# Tuning a nanobody against a four-helix bundle

Our target is a four-helix bundle protein, possibly one domain of a longer chain. The site we will look at is a helical surface where many acidic side chains lie alongside nonpolar ones.

Here is the target: MIVCLNLIFTAMNFRFESLDIWKESIDLTNILFDIADLAEEKKKYKFAEQLNGAALSISNNIAEGSGSYSNKDFANFLNISRRSIFECANILHVYEKRRIITEDQRLNLNDKLLELSKKIHFFRKSLIN

And here is the starting nanobody: EVQLAESGGGLVEPGGSLRLSCAASGRTSDILTMGWGRQAPGKQRELVATIGKVGKARYVDSVKGRFTISRDNAKNTVYLQMNSLKPEDTAVYYCNAYSFSDSSSNFGSWGQGTQVTVSS

A model of the two together, with the target as the first chain:
């Protein structure tokens, strides 16, 4: 006998699922995975691994932080998420120097990374004020 | 700007197959990723499958083994072969493309959608 748990849980989601910063981080992570695939195609496996890890950390820290019992703890996770964005930006400079991506492509990705970083920053401030 | 045109939706019985196509036009030279999402009534749009420029495909678990995404870079076209269709696959299917030449801040362009209905 199954009470349809999906019907009971359709109004109950993890907190992070409703956060715009989390939704945008998932979209950005998928883009960065496709950029890492360009490195993997050129057999630069360490470059691909580093970008994949940094990109996944953006959304992982938002999701993990949303499970915190305090806003201070959540804000700390959001800071870690922002630092992972900076790590991605640094890795993309290396990708450009190694000719995995062009300067124009890096600048486009940089704009997306900066926009998400700004949204995380303002959300974090709202938690601690 | 990238325009996306989907085709191939329709009504099919459970266990049947459909093949979706999506052609990109406009500023297609910088397309990195193409893919398919779907939205069932009353539900959020979910990603189904994506394929990067180098041909690496990614799938959500619910369609793995049943759906195959492929891409023709020369035609800027993406395909979704949907086999062993189930009633829960019923949704509007949307083509997606991310392009570096897109000046908007969103993470890609979406097509208008094509209806897929799986029922007996």
């Amino acid at each position: 006998m199954i009470v349809c748990l999906n019907l009971i849980f359709t109004a109950m989601n993890f907190r992070f699922e409703s956060l715009d910063i989390w939704k945008e981080s998932i979209d950005l992570t998928n883009i960065l995975f496709d950029i890492a695939d360009l490195a993997e195609e050129k057999k630069k496996y360490k470059f691909a691994e580093q970008l994949n890890g940094a990109a996944l950390s953006i959304s992982n820290n938002i999701a993990e932080g949303s499970g915190s019992y305090s806003n201070k703890d959540f804000a700390n996770f959001l800071n870690i998420s922002r630092r992972s964005i900076f790590e991605c930006a640094n890795i993309l400079h290396v990708y450009e120097k190694r000719r995995i991506i062009t300067e124009d492509q890096r600048l486009n990705l940089n704009d997306k990374l900066l926009e998400l970083s700004k949204k995380i920053h303002f959300f974090r401030k709202s938690l601690i004020n | 700007e990238v325009q996306l045109a989907e085709s191939g939706g329709g009504l099919v019985e459970p266990g049947g197959s459909l093949r979706l196509s999506c052609a990109a036009s406009g500023r297609t030279s910088d397309i990195l990723t193409m893919g398919w999402g779907r939205q069932a009534p009353g539900k959020q749009r979910e990603l189904v499958a994506t394929i990067g420029k180098v041909g690496k495909a990614r799938y959500v678990d619910s369609v793995k083994g049943r759906f195959t995404i492929s891409r023709d870079n020369a035609k800027n076209t993406v395909y979704l072969q949907m086999n062993s269709l189930k009633p829960e696959d019923t949704a509007v299917y949307y083509c997606n493309a991310y392009s570096f030449s897109d000046s908007s801040s969103n993470f890609g362009s979406w097509g208008q959608g094509t209806q897929v209905t799986v029922s007996s």

Numbering runs sequentially along each chain, with no antibody scheme. On the target, one helical stretch runs from Lys23 to Glu41, and another contributes Gln105, Asn108, Leu109, Lys112 and Glu115.

Nothing here is measured: the structures are computed, and every effect on binding is a prediction from those modelled interfaces. A script picks the mutations, always in the nanobody, and each variant is built on and compared with the best design so far, the incumbent.

## 1. K56Y/F100S

We begin with a pair of mutations. Lys56, in CDR2, forms salt bridges with the target's Asp37 and Glu40. Phe100, in CDR3, rests against the target's Ile35, Gln105, Asn108 and Leu109, and its backbone hydrogen-bonds to Asn108.

The variant is predicted to bind far more weakly, and no reliable binding arrangement emerges. Losing either the positive charge or the large ring could matter, but we cannot separate them here.

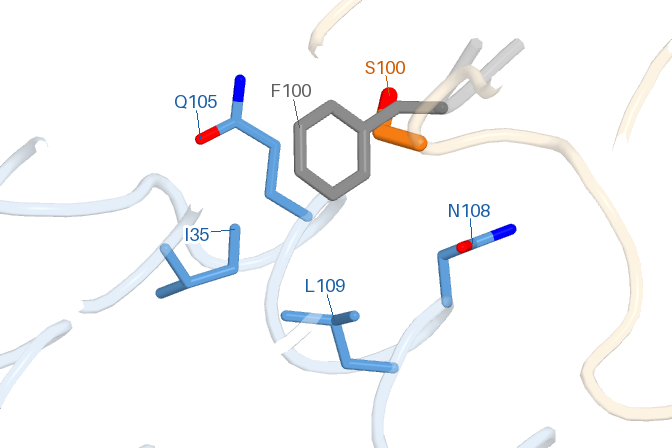
F100S overlaid on the earlier pose near target Ile35, Gln105, Asn108 and Leu109, with the old side chain gray, the new one orange and target residues blue. Only one of the repeated predictions is pictured each time, with dashes for its possible hydrogen bonds; the discussion ignores those that don't recur across predictions.

## 2. K56L

Now Lys56 changes alone, trading its reach toward the target's Asp37 and Glu40 for a nonpolar side chain.

This is predicted to impair binding severely, again leaving the placement uncertain. Leucine, like tyrosine, has no charge to offer those carboxylates, which probably contributes to both results. The starting design remains the incumbent.

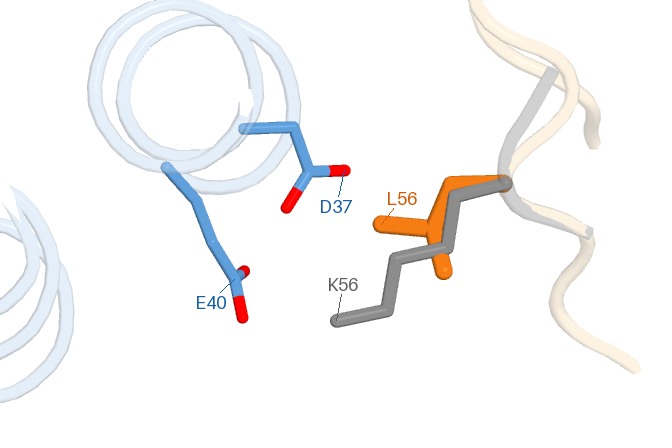
K56L overlaid on the earlier pose, with target Asp37 and Glu40.

## 3. D30T

Over in CDR1, the nanobody's Asp30 only brushes the target's Gln105. Threonine removes its charge and adds a branch near the backbone.

Predicted binding is much weaker, with no dependable pose to inspect. So light a contact does not explain that, though the aspartate may help shape the loop.

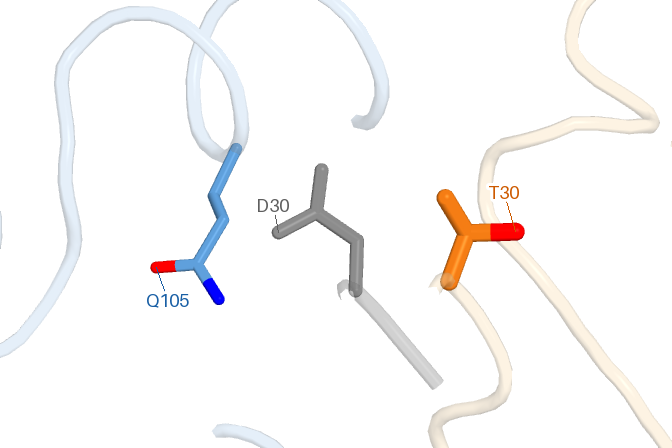
D30T beside target Gln105.

## 4. F100H

Back to Phe100, which lies against the target's Ile35, Gln105, Asn108 and Leu109. Histidine keeps a ring, but a smaller, more polar one.

The mutation is predicted to impair binding greatly, and the complex cannot be placed with confidence. The isoleucine and leucine probably favor a broad nonpolar partner, which neither histidine nor the earlier serine provides.

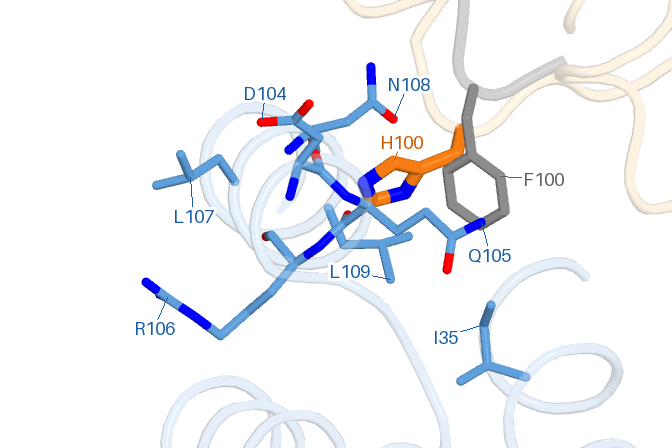
F100H overlaid on the earlier pose, with target residues including Ile35, Gln105, Asn108 and Leu109.

## 5. N106D

Further along CDR3, Asn106 hydrogen-bonds through its backbone to the target's Lys112. Aspartate has nearly the same shape but is negatively charged.

This variant is predicted to bind more tightly and becomes the incumbent. The backbone bond persists and no salt bridge appears, so any benefit may come from a looser attraction to the nearby lysine.

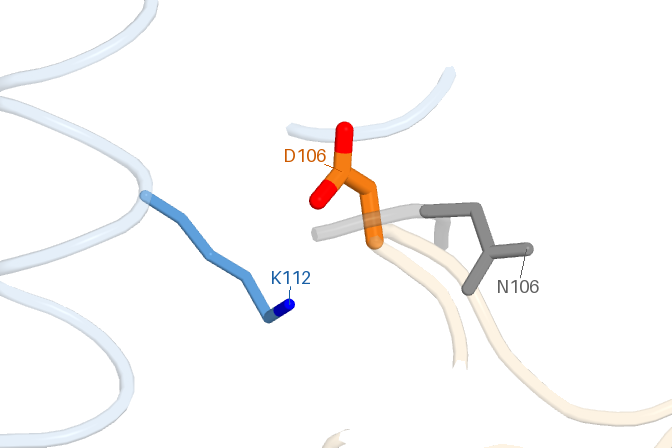
N106D beside target Lys112.

## 6. S29D/F107L

Ser29, in CDR1, has no lasting contact with the target. Phe107, in CDR3, leans on the target's Asp27 and Leu28 in the incumbent.

Together the mutations are predicted to improve binding, and both are carried forward with N106D. Asp29 still stays clear of the target, while Leu107 keeps the ring's partners and also meets Lys112. Elsewhere, the nanobody's Thr33 settles against Ile31, its Thr50 hydrogen-bonds to Asn30, and its Arg58 lies against Phe33. A smaller residue at 107 may let the nanobody seat better, but neither mutation is tested alone.

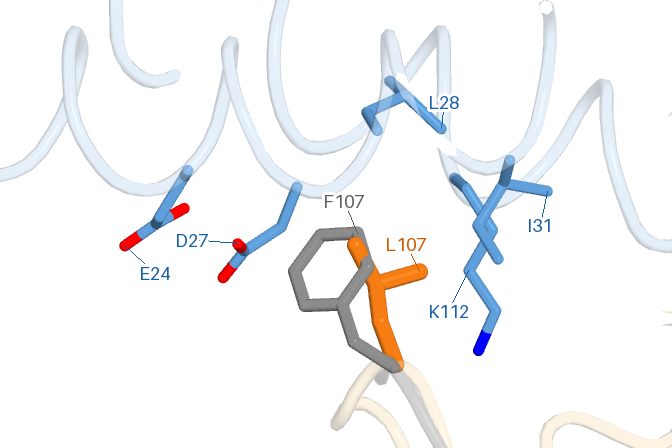
F107L among target Glu24, Asp27, Leu28, Ile31 and Lys112.

## 7. D102E

Asp102, in CDR3, makes only glancing contact with the target's Asn108. Glutamate keeps the charge and adds a methylene group.

The variant is predicted to bind more weakly, so we set it aside. Glu102 grazes Asn108 just as before, and the contacts offer no explanation. Perhaps the shorter side chain suits the loop's shape.

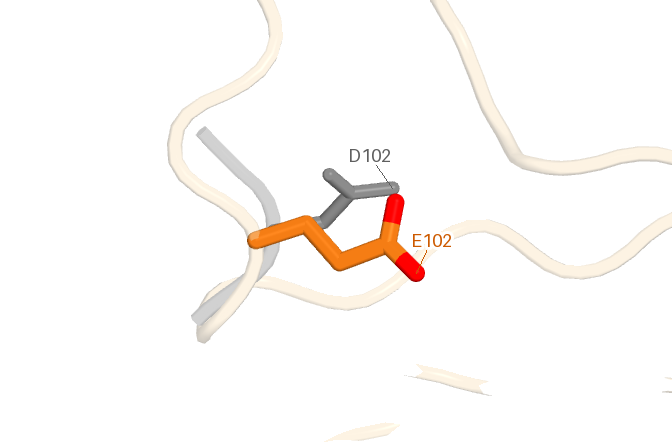
D102E, with no target residue close enough to be drawn.

## 8. V54S

In CDR2, Val54 sits against the target's Asp37 and Glu41. Serine is smaller and polar.

The change is predicted to impair binding. Ser54 hardly reaches either residue, and the nanobody's Thr33 loses touch with Ile31. Even acidic side chains have carbon stems, and valine probably covers these better than serine can.

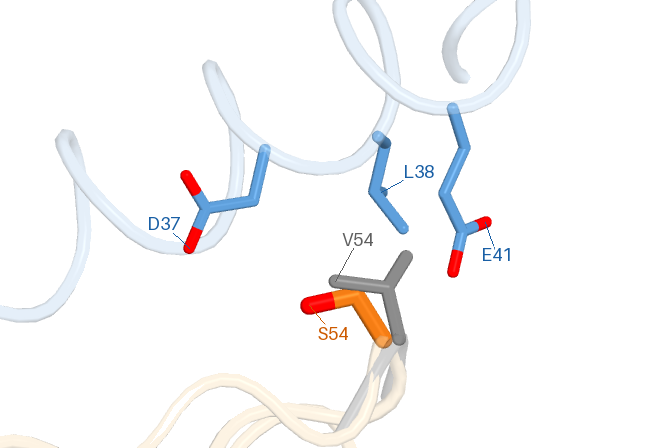
V54S near target Asp37, Leu38 and Glu41.

## 9. D106S

We return to position 106, where the incumbent's aspartate now touches the target's Lys112 only lightly. Serine takes away the charge.

Binding is predicted to be weaker, and Asp106 stays. Ser106 does make a backbone hydrogen bond to Lys112, but the nanobody's Thr33 and Thr50 lose their contacts with Ile31 and Asn30. Aspartate has now outperformed both asparagine and serine, which suggests that the charge matters more than that bond.

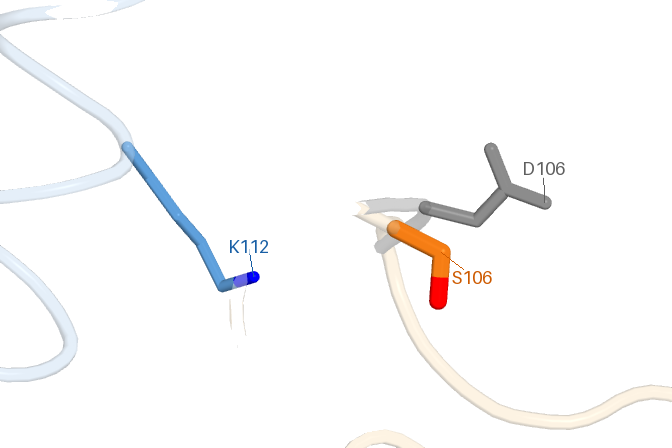
D106S beside target Lys112.

## 10. L32M/R58K

Leu32, in CDR1, contacts the target's Asp34 and Ile35. Arg58, in CDR2, lies against the target's Phe33 and forms salt bridges with Asp34 and Asp37. Each replacement stays within its chemical class.

The pair is predicted to bind far more weakly, without a trustworthy pose. Lysine lacks arginine's flat, forked tip, and methionine is more flexible than leucine. Either could be responsible.

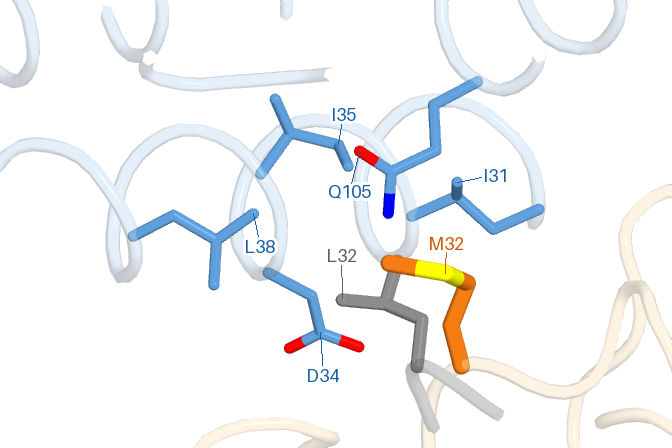
L32M near target Ile31, Asp34, Ile35, Leu38 and Gln105.

## 11. G52S/V54W

Both mutations add bulk to CDR2. Gly52 just skims the target's Asp34, and Val54 rests on Asp37 and Glu41.

They are predicted to impair binding severely, and the nanobody finds no convincing placement. Crowding against the helix is plausible, although we cannot say from which position.

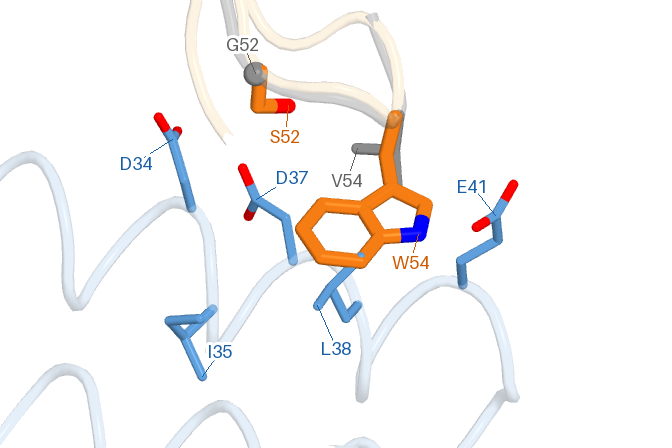
G52S/V54W overlaid on the earlier pose, with target Asp34, Ile35, Asp37, Leu38 and Glu41.

## 12. R58Q

This time Arg58 changes alone, to a polar but neutral residue. Recall that it touches the target's Phe33 and pairs with Asp34 and Asp37.

The variant is predicted to bind much more weakly. The nanobody shifts, leaving Gln58 only grazing the target's Asn30. The backbones of Phe100 and Asp102 gain hydrogen bonds to the target's Lys112, but the nanobody's Asp30, Thr33 and Thr50 lose their contacts with Gln105, Ile31 and Asn30, respectively. Arginine's salt bridges probably hold the whole binder in register.

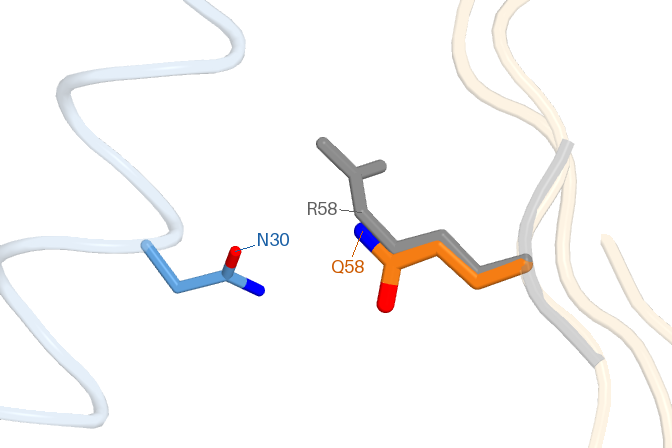
R58Q near target Asn30, with the old binder overlaid on the new pose.

## 13. T50W

Thr50, in CDR2, hydrogen-bonds to the target's Asn30. Tryptophan puts a large ring system in place of that small hydroxyl-bearing side chain.

This is predicted to impair binding greatly. Trp50 makes only faint contact with Asn30, and the target's Ile31 gains Leu107 as a partner while losing Thr33. The lost hydrogen bond and the added bulk may both disturb the fit.

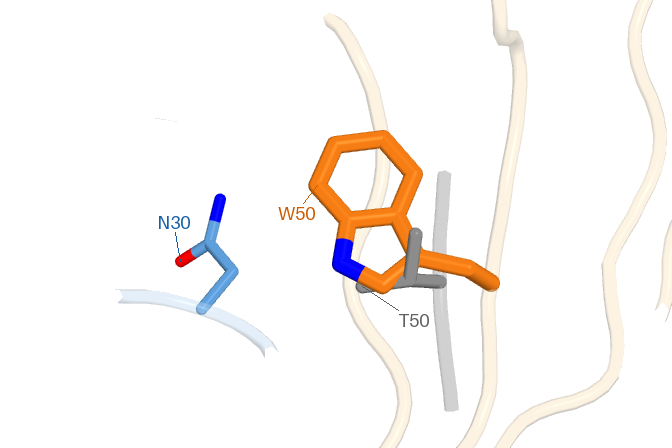
T50W beside target Asn30.

## 14. G52L

Next comes Gly52 on its own, at the edge of contact with the target's Asp34. Leucine gives it a sizeable nonpolar side chain.

Predicted binding is far weaker, and the pose is no longer well defined. Both variants that replace this glycine fare poorly, so there may be little room here, or the loop may need glycine's backbone freedom.

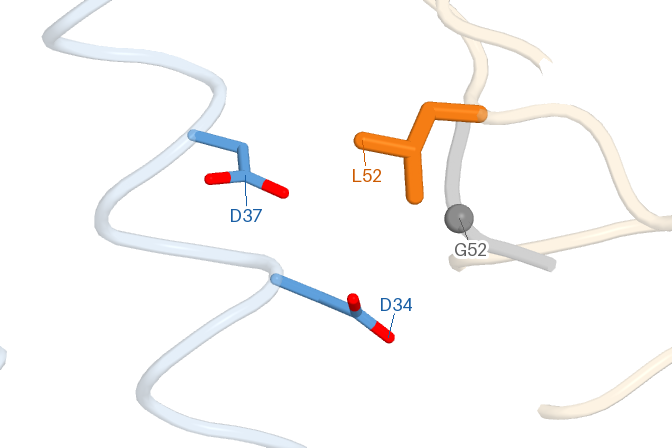
G52L near target Asp34 and Asp37.

## 15. D102H

We revisit Asp102, with its slight contact with the target's Asn108, and swap the carboxylate for a ring.

The variant is predicted to bind much more weakly, with no secure placement. Glutamate also falls short despite keeping the charge, so aspartate's size and shape may matter to CDR3. The contacts alone do not settle it.

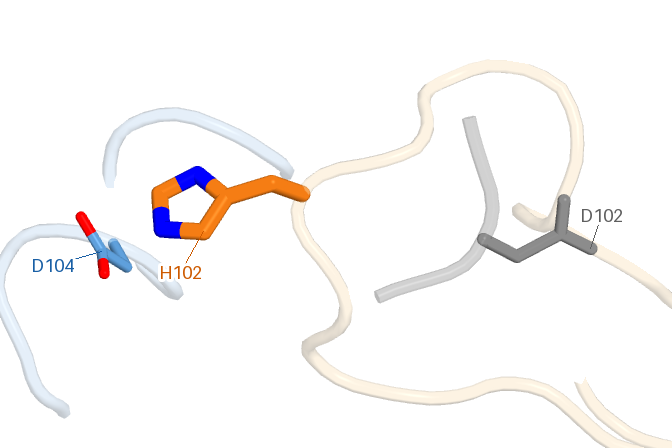
D102H overlaid on the earlier pose, with target Asp104.

## 16. L32F

Leu32 lies against the target's Asp34 and Ile35. Phenylalanine offers a larger, flatter nonpolar surface.

The mutation is predicted to improve binding, giving us a new incumbent. Phe32 keeps those contacts and extends to the target's Leu38, although the nanobody's Asp30 loses its hydrogen bond to Gln105. Covering more of the nonpolar patch probably outweighs that loss.

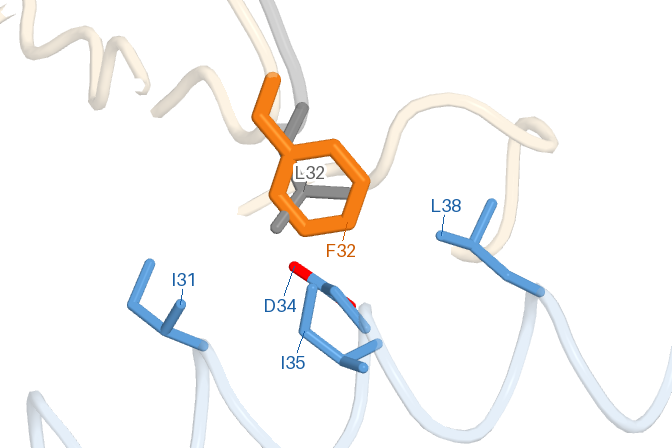
L32F among target Ile31, Asp34, Ile35 and Leu38.

## What this target wants

The best design overall carries S29D/L32F/N106D/F107L. It is predicted to bind far more tightly than the starting nanobody, with a confidently modelled interface.

Here is its sequence: EVQLAESGGGLVEPGGSLRLSCAASGRTDDIFTMGWGRQAPGKQRELVATIGKVGKARYVDSVKGRFTISRDNAKNTVYLQMNSLKPEDTAVYYCNAYSFSDSSSDLGSWGQGTQVTVSS

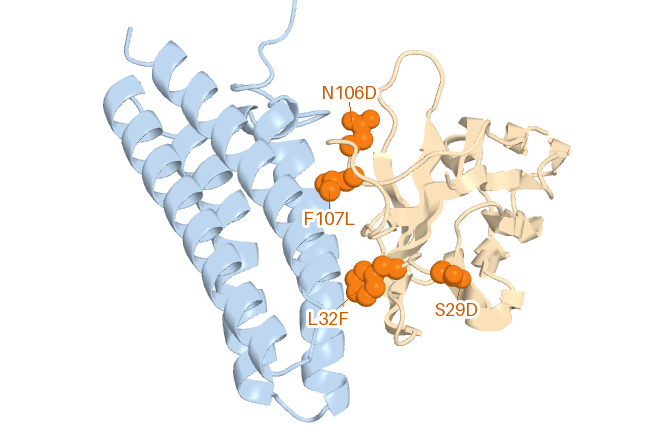
The whole final complex, with the target pale blue, the nanobody pale orange and side chains that differ from the start as orange spheres.

The predictions favor nonpolar cover for the target's nonpolar patch: phenylalanine at nanobody position 32 over Ile35 and Leu38, and at 100 over Ile35 and Leu109. Leu107 meets Leu28, though it is tested only alongside Asp29. Tyr98 and Thr33, never varied, cover Ile31 and hydrogen-bond to Asn108 and Asp34, respectively.

They also favor complementary charge. The nanobody's Arg58 pairs with the target's Asp34 and Asp37, and its Asp106 sits near Lys112. Lys56 looks worth keeping, although its starting salt bridges are not evident in the final model. The CDR3 backbone adds hydrogen bonds to Asn108 and Lys112, and the framework's Gln44 reaches Lys23.

Around these, the predictions favor compact residues in the nanobody: threonine at 50 for the target's Asn30, glycine at 52, valine at 54 against Glu41, and aspartate at 30 and 102. They argue against neutralizing 56, 58 or 106, adding bulk at 50 or 52, making 54 or 100 smaller and more polar, and assuming that a residue with little target contact is free to change.